Client: My target is a bacterial thioredoxin family protein: MNIKVFGACCSKCTMMYGYAEEIIKEQGLDATLDKVTDIKEQMKYGIMSLPALMVDEKVISSGRMLSKKDMEKAICKK

My starting antibody Fv is: VH: QVQLVQSGAEVKKPGASVKVSCKASGYDFDVAPINWVRQAPGQGLEWMGEIGFSDFAKYYDEKFQGRVTMTRDTSISTAYMELSRLRSDDTAVYYCARADLRIDTTMDYWGQGTTVTVSS VL: DIQMTQSPSFLSASVGDRVTITCRASQSIDNDLAWYQQKPEKAPKRLIYKASTLDSGVPSRFSGSGSGTEFTLTISSLQPEDFATYYCQQYYSTPLTFGQGTKLEIK

Folding the sequences together gives this model.
Amino acid sequence: MNIKVFGACCSKCTMMYGYAEEIIKEQGLDATLDKVTDIKEQMKYGIMSLPALMVDEKVISSGRMLSKKDMEKAICKK
Amino acid sequence: QVQLVQSGAEVKKPGASVKVSCKASGYDFDVAPINWVRQAPGQGLEWMGEIGFSDFAKYYDEKFQGRVTMTRDTSISTAYMELSRLRSDDTAVYYCARADLRIDTTMDYWGQGTTVTVSS
Amino acid sequence: DIQMTQSPSFLSASVGDRVTITCRASQSIDNDLAWYQQKPEKAPKRLIYKASTLDSGVPSRFSGSGSGTEFTLTISSLQPEDFATYYCQQYYSTPLTFGQGTKLEIK
């Protein structure tokens, strides 16, 4: 499982990245977590609004901050 | 002009399902999420969920999880909300609303509402 | 979940009065706060977004202020068409949540 959180320095981006770290640890997931700051990679997936969450090449949100609970549902539910 | 037109009123019995449609016009349907909000008689507004740009970008309020399904058909610019296992306390007016991407997803345009009555 | 609490729940006022409605969030929502007006048997209408930005076509007697956890909607000189129910709503994080509403009635 690969999880990408898009955004560098915004408070929402930082919070969502932290939620992903907690979820991976709490659920014992075999997952990689990337913080994506590269604008070329962002544009490759058509992401125009930050923060964004991607799970296994699927964009889950763009421009909408998810709660930790909703991130857990998205990451674990696939 | 942006316009959201919803399907007509429904009368249902407990245990049935209802599917409300919301047809959008006056903008590019593919670039704006649709939110669903309901209002029971004499009560406040209750957010049910949002469907975004793909079938993977759906978020339901926990109280509707397992009973609500939100879908969209981009070929006819229409969003749908289906609520199953209806109870009398699901009697409400159901609204669709467009999220405004220019302003970080507030609900700027609303449908006229669809009254769903659940009675024995 | 972010709880939104409006105060007061009911408000009685006369035409020409200055009216203030308060909305409090259970955690910081920055300025991701909208205000809606709803008249009986009508869909809500957005008045204000980003806490203080007036929507197009909304009369200038409406204003919004606040950030973080505390927000206000002000009507500077109440008009007959302003008697309605007002809702605040946060859009900072899912689930999106509304305040319980403030019904503004003629005194």
């Amino acid at each position: 499982m690969n999880i990408k959180v898009f955004g560098a320095c915004c408070s929402k981006c930082t919070m969502m990245y932290g939620y992903a770290e907690e979820i991976i640890k709490e659920q014992g997931l075999d997952a990689t977590l990337d913080k994506v700051t590269d604008i070329k990679e962002q544009m490759k997936y058509g992401i125009m609004s930050l923060p964004a969450l991607m799970v296994d090449e699927k964009v889950i949100s763009s421009g909408r901050m998810l709660s930790k609970k909703d991130m857990e549902k998205a990451i674990c539910k696939k | 002009q942006v316009q959201l037109v919803q399907s007509g009123a429904e009368v249902k019995k407990p245990g049935a399902s209802v599917k409300v449609s919301c047809k959008a016009s006056g903008y590019d349907f593919d670039v704006a999420p649709i939110n669903w909000v309901r209002q029971a008689p004499g009560q406040g507004l209750e957010w049910m969920g949002e469907i975004g740009f793909s079938d993977f970008a759906k978020y339901y309020d926990e109280k509707f999880q397992g009973r609500v399904t939100m879908t969209r058909d981009t070929s006819i610019s229409t969003a749908y909300m289906e609520l199953s296992r209806l109870r009398s306390d699901d009697t409400a007016v159901y609204y669709c609303a467009r999220a405004d991407l220019r302003i970080d997803t507030t609900m700027d345009y609303w449908g006229q509402g669809t009254t769903v009555t659940v009675s024995s | 979940d972010i709880q939104m609490t409006q105060s007061p729940s009911f408000l009685s006022a006369s035409v020409g009065d200055r009216v203030t409605i308060t909305c409090r969030a259970s955690q910081s929502i920055d300025n991701d706060l909208a205000w809606y007006q709803q008249k009986p048997e009508k869909a809500p209408k957005r008045l204000i977004y980003k806490a203080s930005t007036l929507d197009s076509g909304v009369p200038s007697r409406f204003s919004g202020s606040g950030s973080g956890t505390e927000f206000t909607l002000t009507i500077s000189s109440l008009q007959p068409e302003d008697f309605a129910t007002y809702y605040c709503q946060q859009y900072y994080s899912t689930p999106l949540t509304f305040g319980q509403g403030t019904k503004l009635e003629i005194k």

How does it sit?

Consultant: Every structure and outcome here is predicted, with nothing measured experimentally. Numbering is sequential along each chain, and residues marked VH or VL are the antibody's.

The Fv surrounds target Arg64, which forms a salt bridge with VH Glu50, hydrogen-bonds to the VH Thr105 backbone and rests against VL Thr94 and Leu96. VL Asp32 pairs with target Lys12, and VH Glu62 with target Lys69. VH Tyr59 and VL Tyr92 cover nearby hydrophobic residues.

Client: What does VH Glu50→Asp/VL Asp32→Glu do?

Consultant: Predicted affinity falls sharply, so the start remains the working design. Both charges survive, but the acid facing target Arg64 shortens and the one facing target Lys12 lengthens. Salt bridges depend on reach, which may explain this, though the variant cannot be placed reliably.

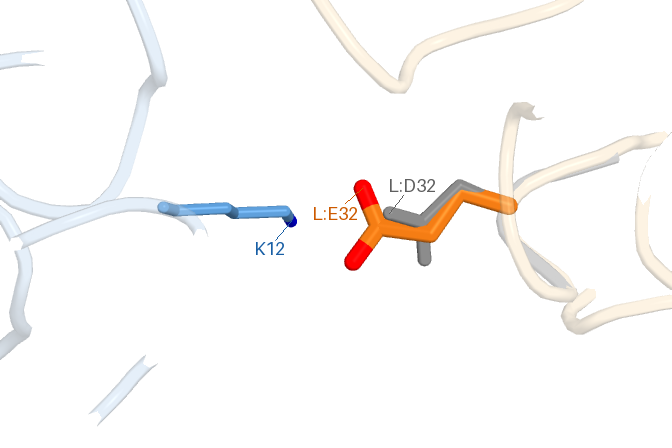
VL Asp32→Glu near target Lys12, laid onto the earlier pose, with the old side chain gray, the new one orange and the target blue. Only one of the repeated predictions is pictured each time, with dashes for its possible hydrogen bonds; only those that persist from model to model count as bonds in the text.

Client: And VH Phe56→Trp/Thr105→Asp?

Consultant: Computed binding is about level, and the working design stays. The larger ring still lies against target Lys58. VH Asp105 loses the backbone bond to target Arg64, but VL Tyr91 gains one and VH Leu101 meets target Gly63, perhaps compensating.

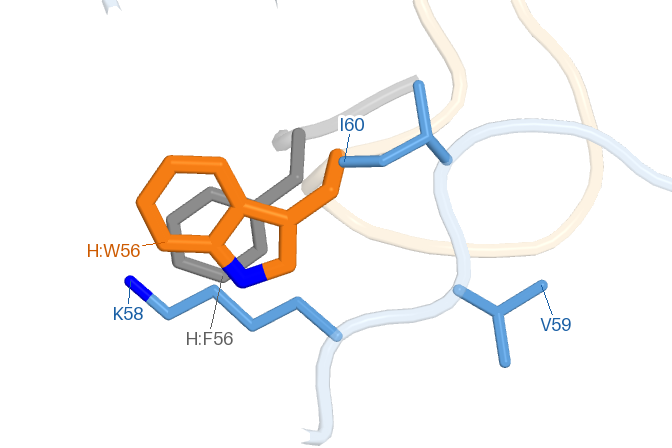
VH Phe56→Trp beside target Lys58, Val59 and Ile60.

Client: How about VL Tyr92→Leu/Ser93→Gly?

Consultant: That variant is far less likely to bind, by the model, and is dropped. The tyrosine covered target Lys12 and Met65, and the serine hydrogen-bonded to the target's Ser67 backbone. No dependable pose emerges, and either swap could be responsible.

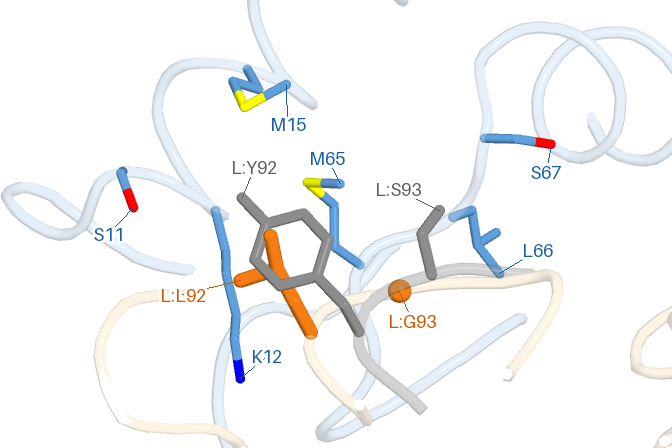
VL Tyr92→Leu/Ser93→Gly with target Lys12, Met65 and Ser67.

Client: What happens with VH Tyr59→Leu/VL Tyr92→Phe?

Consultant: Predicted affinity rises, and this becomes the working design. VH Leu59 keeps target Leu66 but gives up the tyrosine's packing and hydrogen bond at target Ile60. VL Phe92 keeps target Lys12 and Met65 and adds Met15. A ring without a hydroxyl may suit those greasy methionines, although this step doesn't separate the swaps.

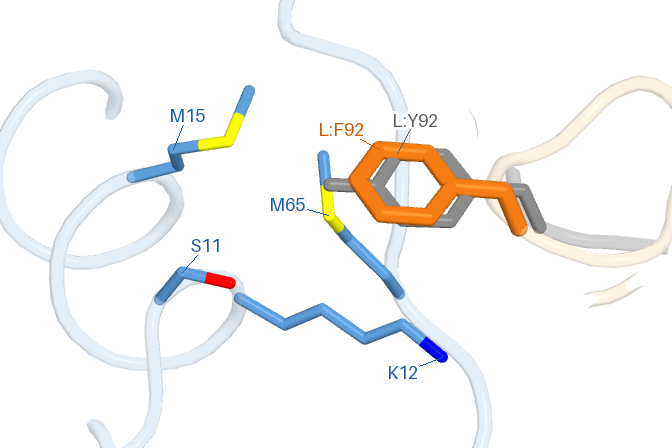
VL Tyr92→Phe among target Lys12, Met15 and Met65.

Client: What about VL Phe92→Gly alone?

Consultant: Computed binding goes down, so phenylalanine stays. With no side chain, glycine only grazes target Lys12 and Met65 and loses Met15. VL Thr94 gains a backbone bond to target Ser67, apparently too little to replace the ring's packing.

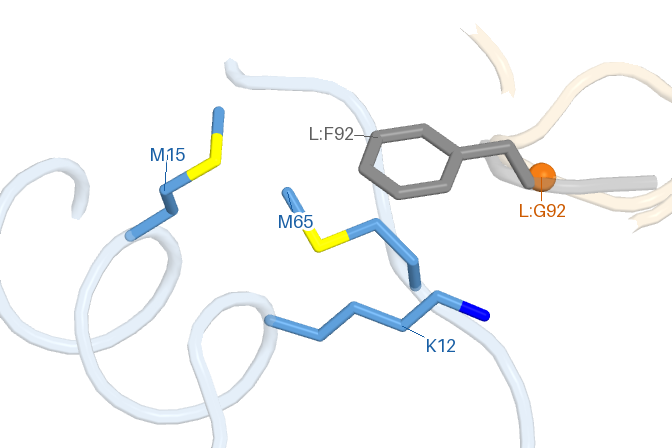
VL Phe92→Gly facing target Lys12, Met15 and Met65.

Client: And VL Phe92→Trp/Thr94→Asn?

Consultant: Predicted binding is much weaker, and neither is kept. The threonine leaned on target Arg64 and hydrogen-bonded to Met65, Ser67 and Asp70. Asparagine might disturb that network, or tryptophan might crowd the phenylalanine's site; without a trustworthy pose, both are guesses.

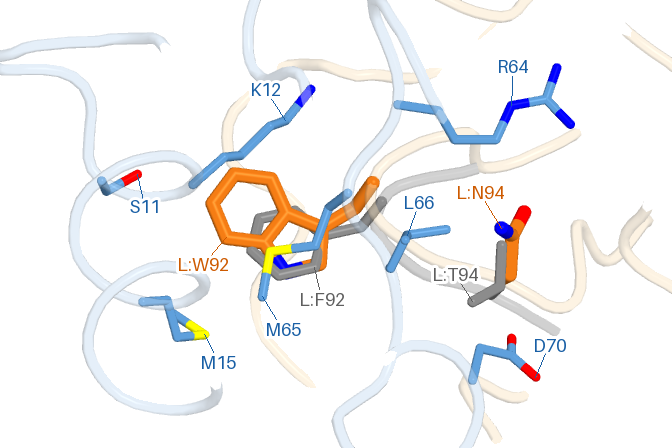
VL Phe92→Trp/Thr94→Asn with target Lys12, Arg64, Met65 and Asp70.

Client: What comes of VH Ala99→Ile/VL Leu96→Phe?

Consultant: Predicted affinity falls, leaving the working design unchanged. VH Ile99, like the alanine, hardly reaches target Arg64, and VL Phe96 loses the leucine's packing there. That arginine also loses a hydrogen bond from VH Thr105 and packing from VL Thr94. The added bulk seems to unsettle it, despite new VH Leu101 contacts with target Ser49 and Gly63.

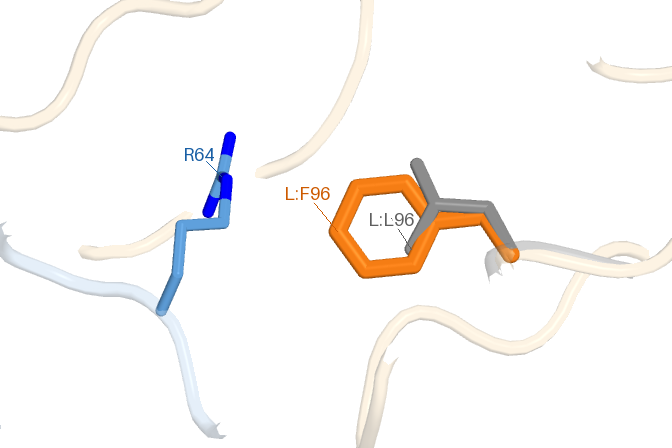
VL Leu96→Phe beside target Arg64.

Client: How does VL Asp32→Thr/Leu96→Pro fare?

Consultant: By the model it is less likely to bind, so it is set aside. Neutral threonine cannot keep the salt bridge to target Lys12. Proline only brushes target Arg64, where leucine packed, and a VH Thr105 hydrogen bond to that arginine disappears again. Any of these losses could contribute.

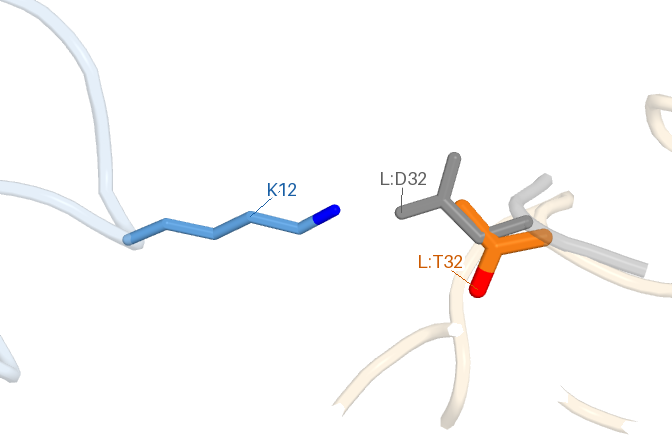
VL Asp32→Thr near target Lys12.

Client: And VL Phe92→Val/Ser93→Leu?

Consultant: Computed binding goes down steeply, and both are discarded. Valine probably cannot span target Lys12, Met15 and Met65 as the ring did. Leucine adds bulk where serine lightly touched target Met65, Leu66 and Ser67. The new pose is too uncertain to show which matters.

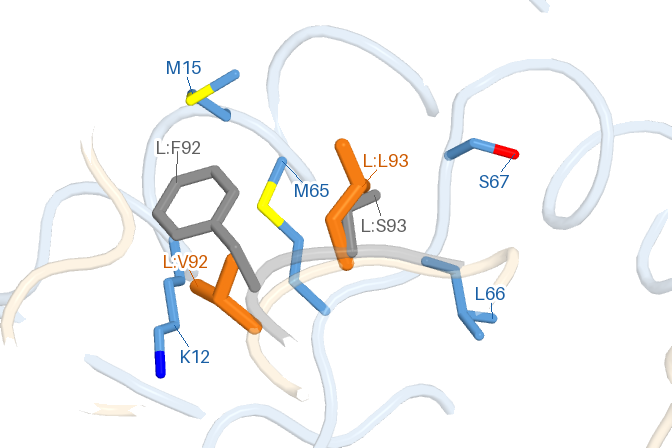
VL Phe92→Val/Ser93→Leu with target Lys12, Met15, Met65 and Ser67.

Client: What does VH Ala57→Thr/Thr105→Gly give?

Consultant: Far weaker predicted binding, so the working design holds. VH Thr57 settles against target Ile60, which alanine scarcely reached. However, VH Gly105 loses the threonine's hydrogen bonds to target Arg64, and VH Leu59 leaves target Leu66. Glycine's flexibility may loosen CDR-H3, though the other swap could share the blame.

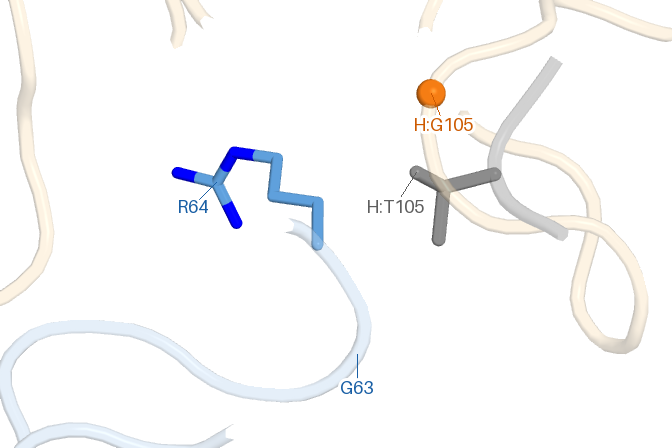
VH Thr105→Gly beside target Gly63 and Arg64.

Client: What about VH Asn35→Glu/Glu50→Met?

Consultant: Predicted affinity falls a long way, and the pair is rejected. VH position 35, previously marginal, takes over the salt bridge to target Arg64, while VH Met50 lies against that arginine. VH Phe53 and Leu59 even gain contacts. The contacts alone don't explain the loss; perhaps the acid's location matters.

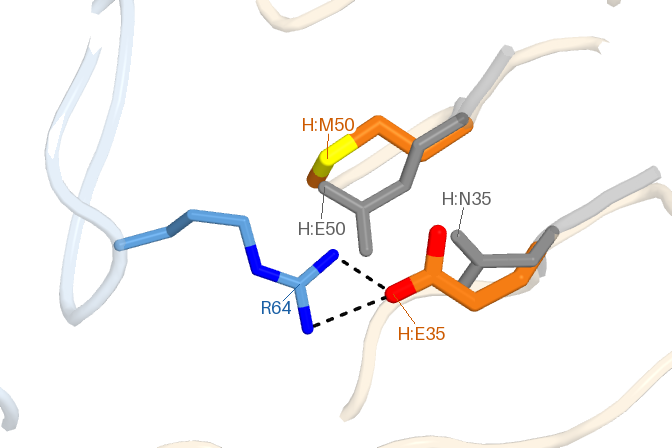
VH Asn35→Glu/Glu50→Met around target Arg64.

Client: And VL Phe92→Pro?

Consultant: The model finds it much less likely to bind, so phenylalanine remains. Proline removes the aromatic ring that covered target Lys12, Met15 and Met65, and it restricts the backbone. That may distort CDR-L3, but there is no credible pose to confirm it.

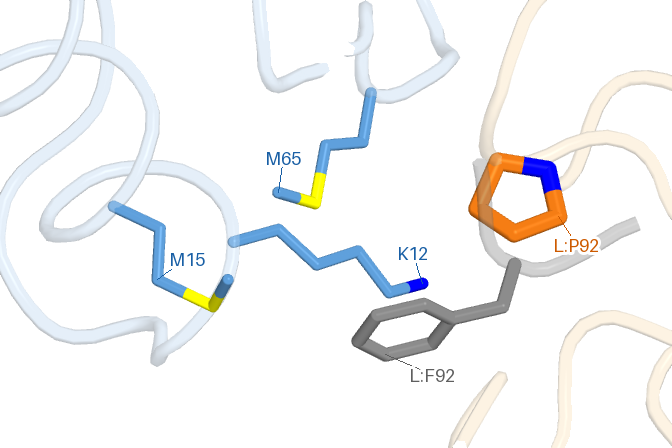
VL Phe92→Pro near target Lys12, Met15 and Met65.

Client: What happens with VH Ser54→His?

Consultant: Computed binding goes up, and the swap joins the working design. Serine only skimmed target Val59. Histidine rests on it and hydrogen-bonds to the backbone of target Tyr45 and Gly46, while VH Val31 and Phe53 gain contact with target Met48. A longer side chain with a polar ring plausibly supplies both reach and bonding partners.

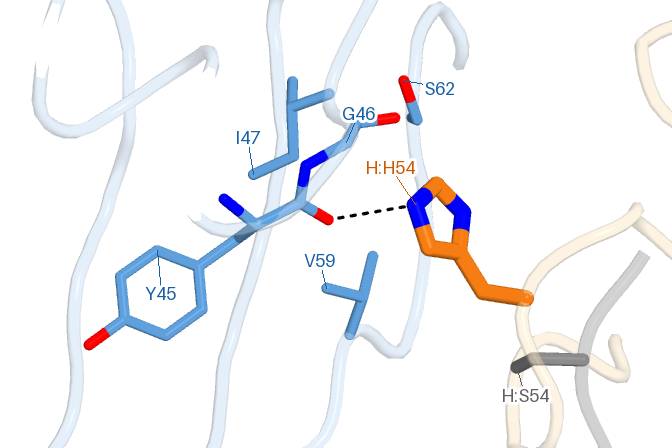
VH Ser54→His among target Tyr45, Gly46, Ile47 and Val59.

Client: How about VH Pro33→Asn/Phe53→Ile?

Consultant: Predicted binding is stronger, and both carry forward. VH Ile53 keeps the ring's hydrophobic contact with target Met48. VH Asn33 just reaches target Ser62, whereas proline had no lasting contact, and VH Leu101 now meets target Ser49. These small changes don't clearly explain the gain or single out either swap.

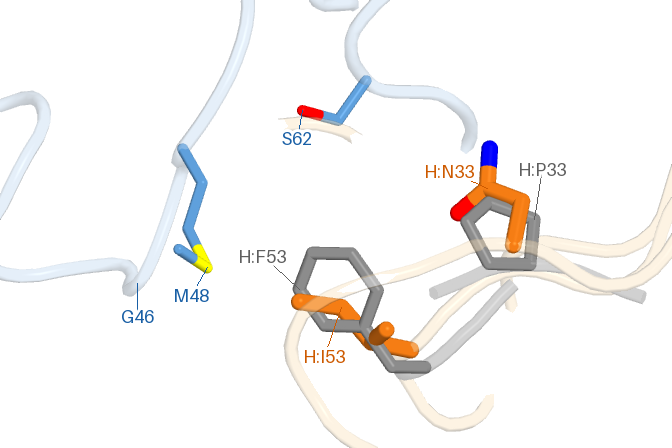
VH Pro33→Asn/Phe53→Ile with target Gly46, Met48 and Ser62.

Client: And VH His54→Ala/Leu59→Trp?

Consultant: Predicted affinity falls heavily, so neither is adopted. Alanine loses the histidine's bonds to target Tyr45 and Gly46 and its packing against Ile47 and Val59. VH Val31 and Ile53 also leave target Met48. VH Trp59 keeps target Leu66 and adds Asp70, while CDR-H3 contacts shift. Losing histidine is a plausible cause, but tryptophan may contribute.

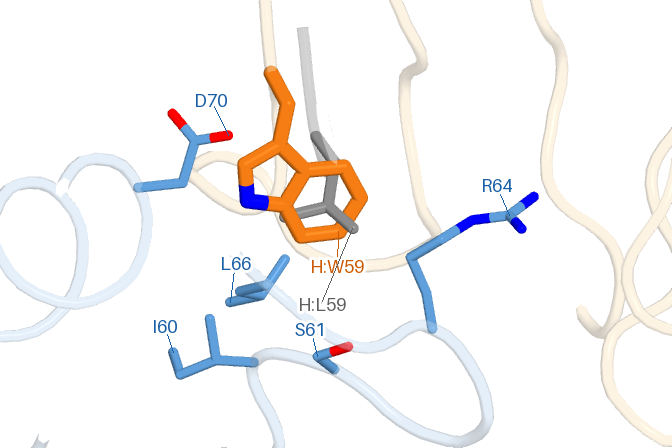
VH Leu59→Trp near target Ile60, Leu66 and Asp70.

Client: Which design ranks highest overall?

Consultant: The one with VH Pro33→Asn/Phe53→Ile/Ser54→His/Tyr59→Leu and VL Tyr92→Phe. Its predicted binding is far stronger than the start's, with a confidently modelled interface.

Its sequence is: VH: QVQLVQSGAEVKKPGASVKVSCKASGYDFDVANINWVRQAPGQGLEWMGEIGIHDFAKLYDEKFQGRVTMTRDTSISTAYMELSRLRSDDTAVYYCARADLRIDTTMDYWGQGTTVTVSS VL: DIQMTQSPSFLSASVGDRVTITCRASQSIDNDLAWYQQKPEKAPKRLIYKASTLDSGVPSRFSGSGSGTEFTLTISSLQPEDFATYYCQQYFSTPLTFGQGTKLEIK

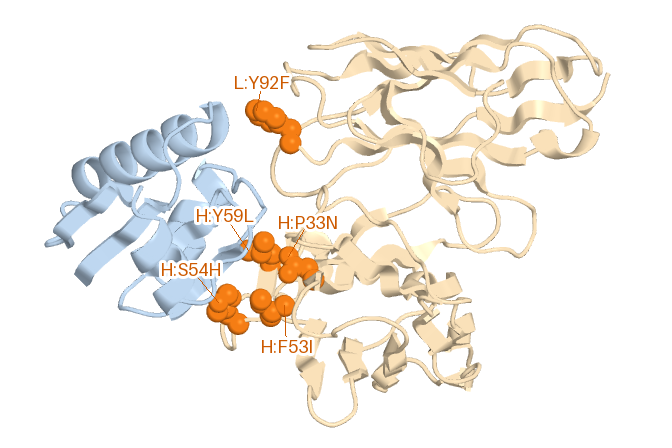
The final complex, with the target pale blue, the binder pale orange and side chains that differ from the start as orange spheres.

Client: So what does this target want from a binder?

Consultant: The predictions favor well-placed acids opposite its positive charges: VH Glu50 for target Arg64, VL Asp32 for target Lys12 and VH Glu62 for target Lys69, though that last pair is never varied. Around the arginine, they favor compact hydrogen-bonding residues, VH Thr105 and VL Thr94, with aliphatic VL Leu96.

On the flanks, they favor the VL Phe92 ring over target Lys12 and Met65, and VH His54 reaching the target backbone at Tyr45 and Gly46. Single swaps support both. Hydrophobic VH Ile53 and Leu59 cover target Met48 and Leu66, with support only from paired swaps.

The predictions argue against glycine or proline at VL position 92. Less directly, they discourage resizing or relocating the acids, crowding target Arg64, and trimming VH His54 or Thr105 to a minimal residue.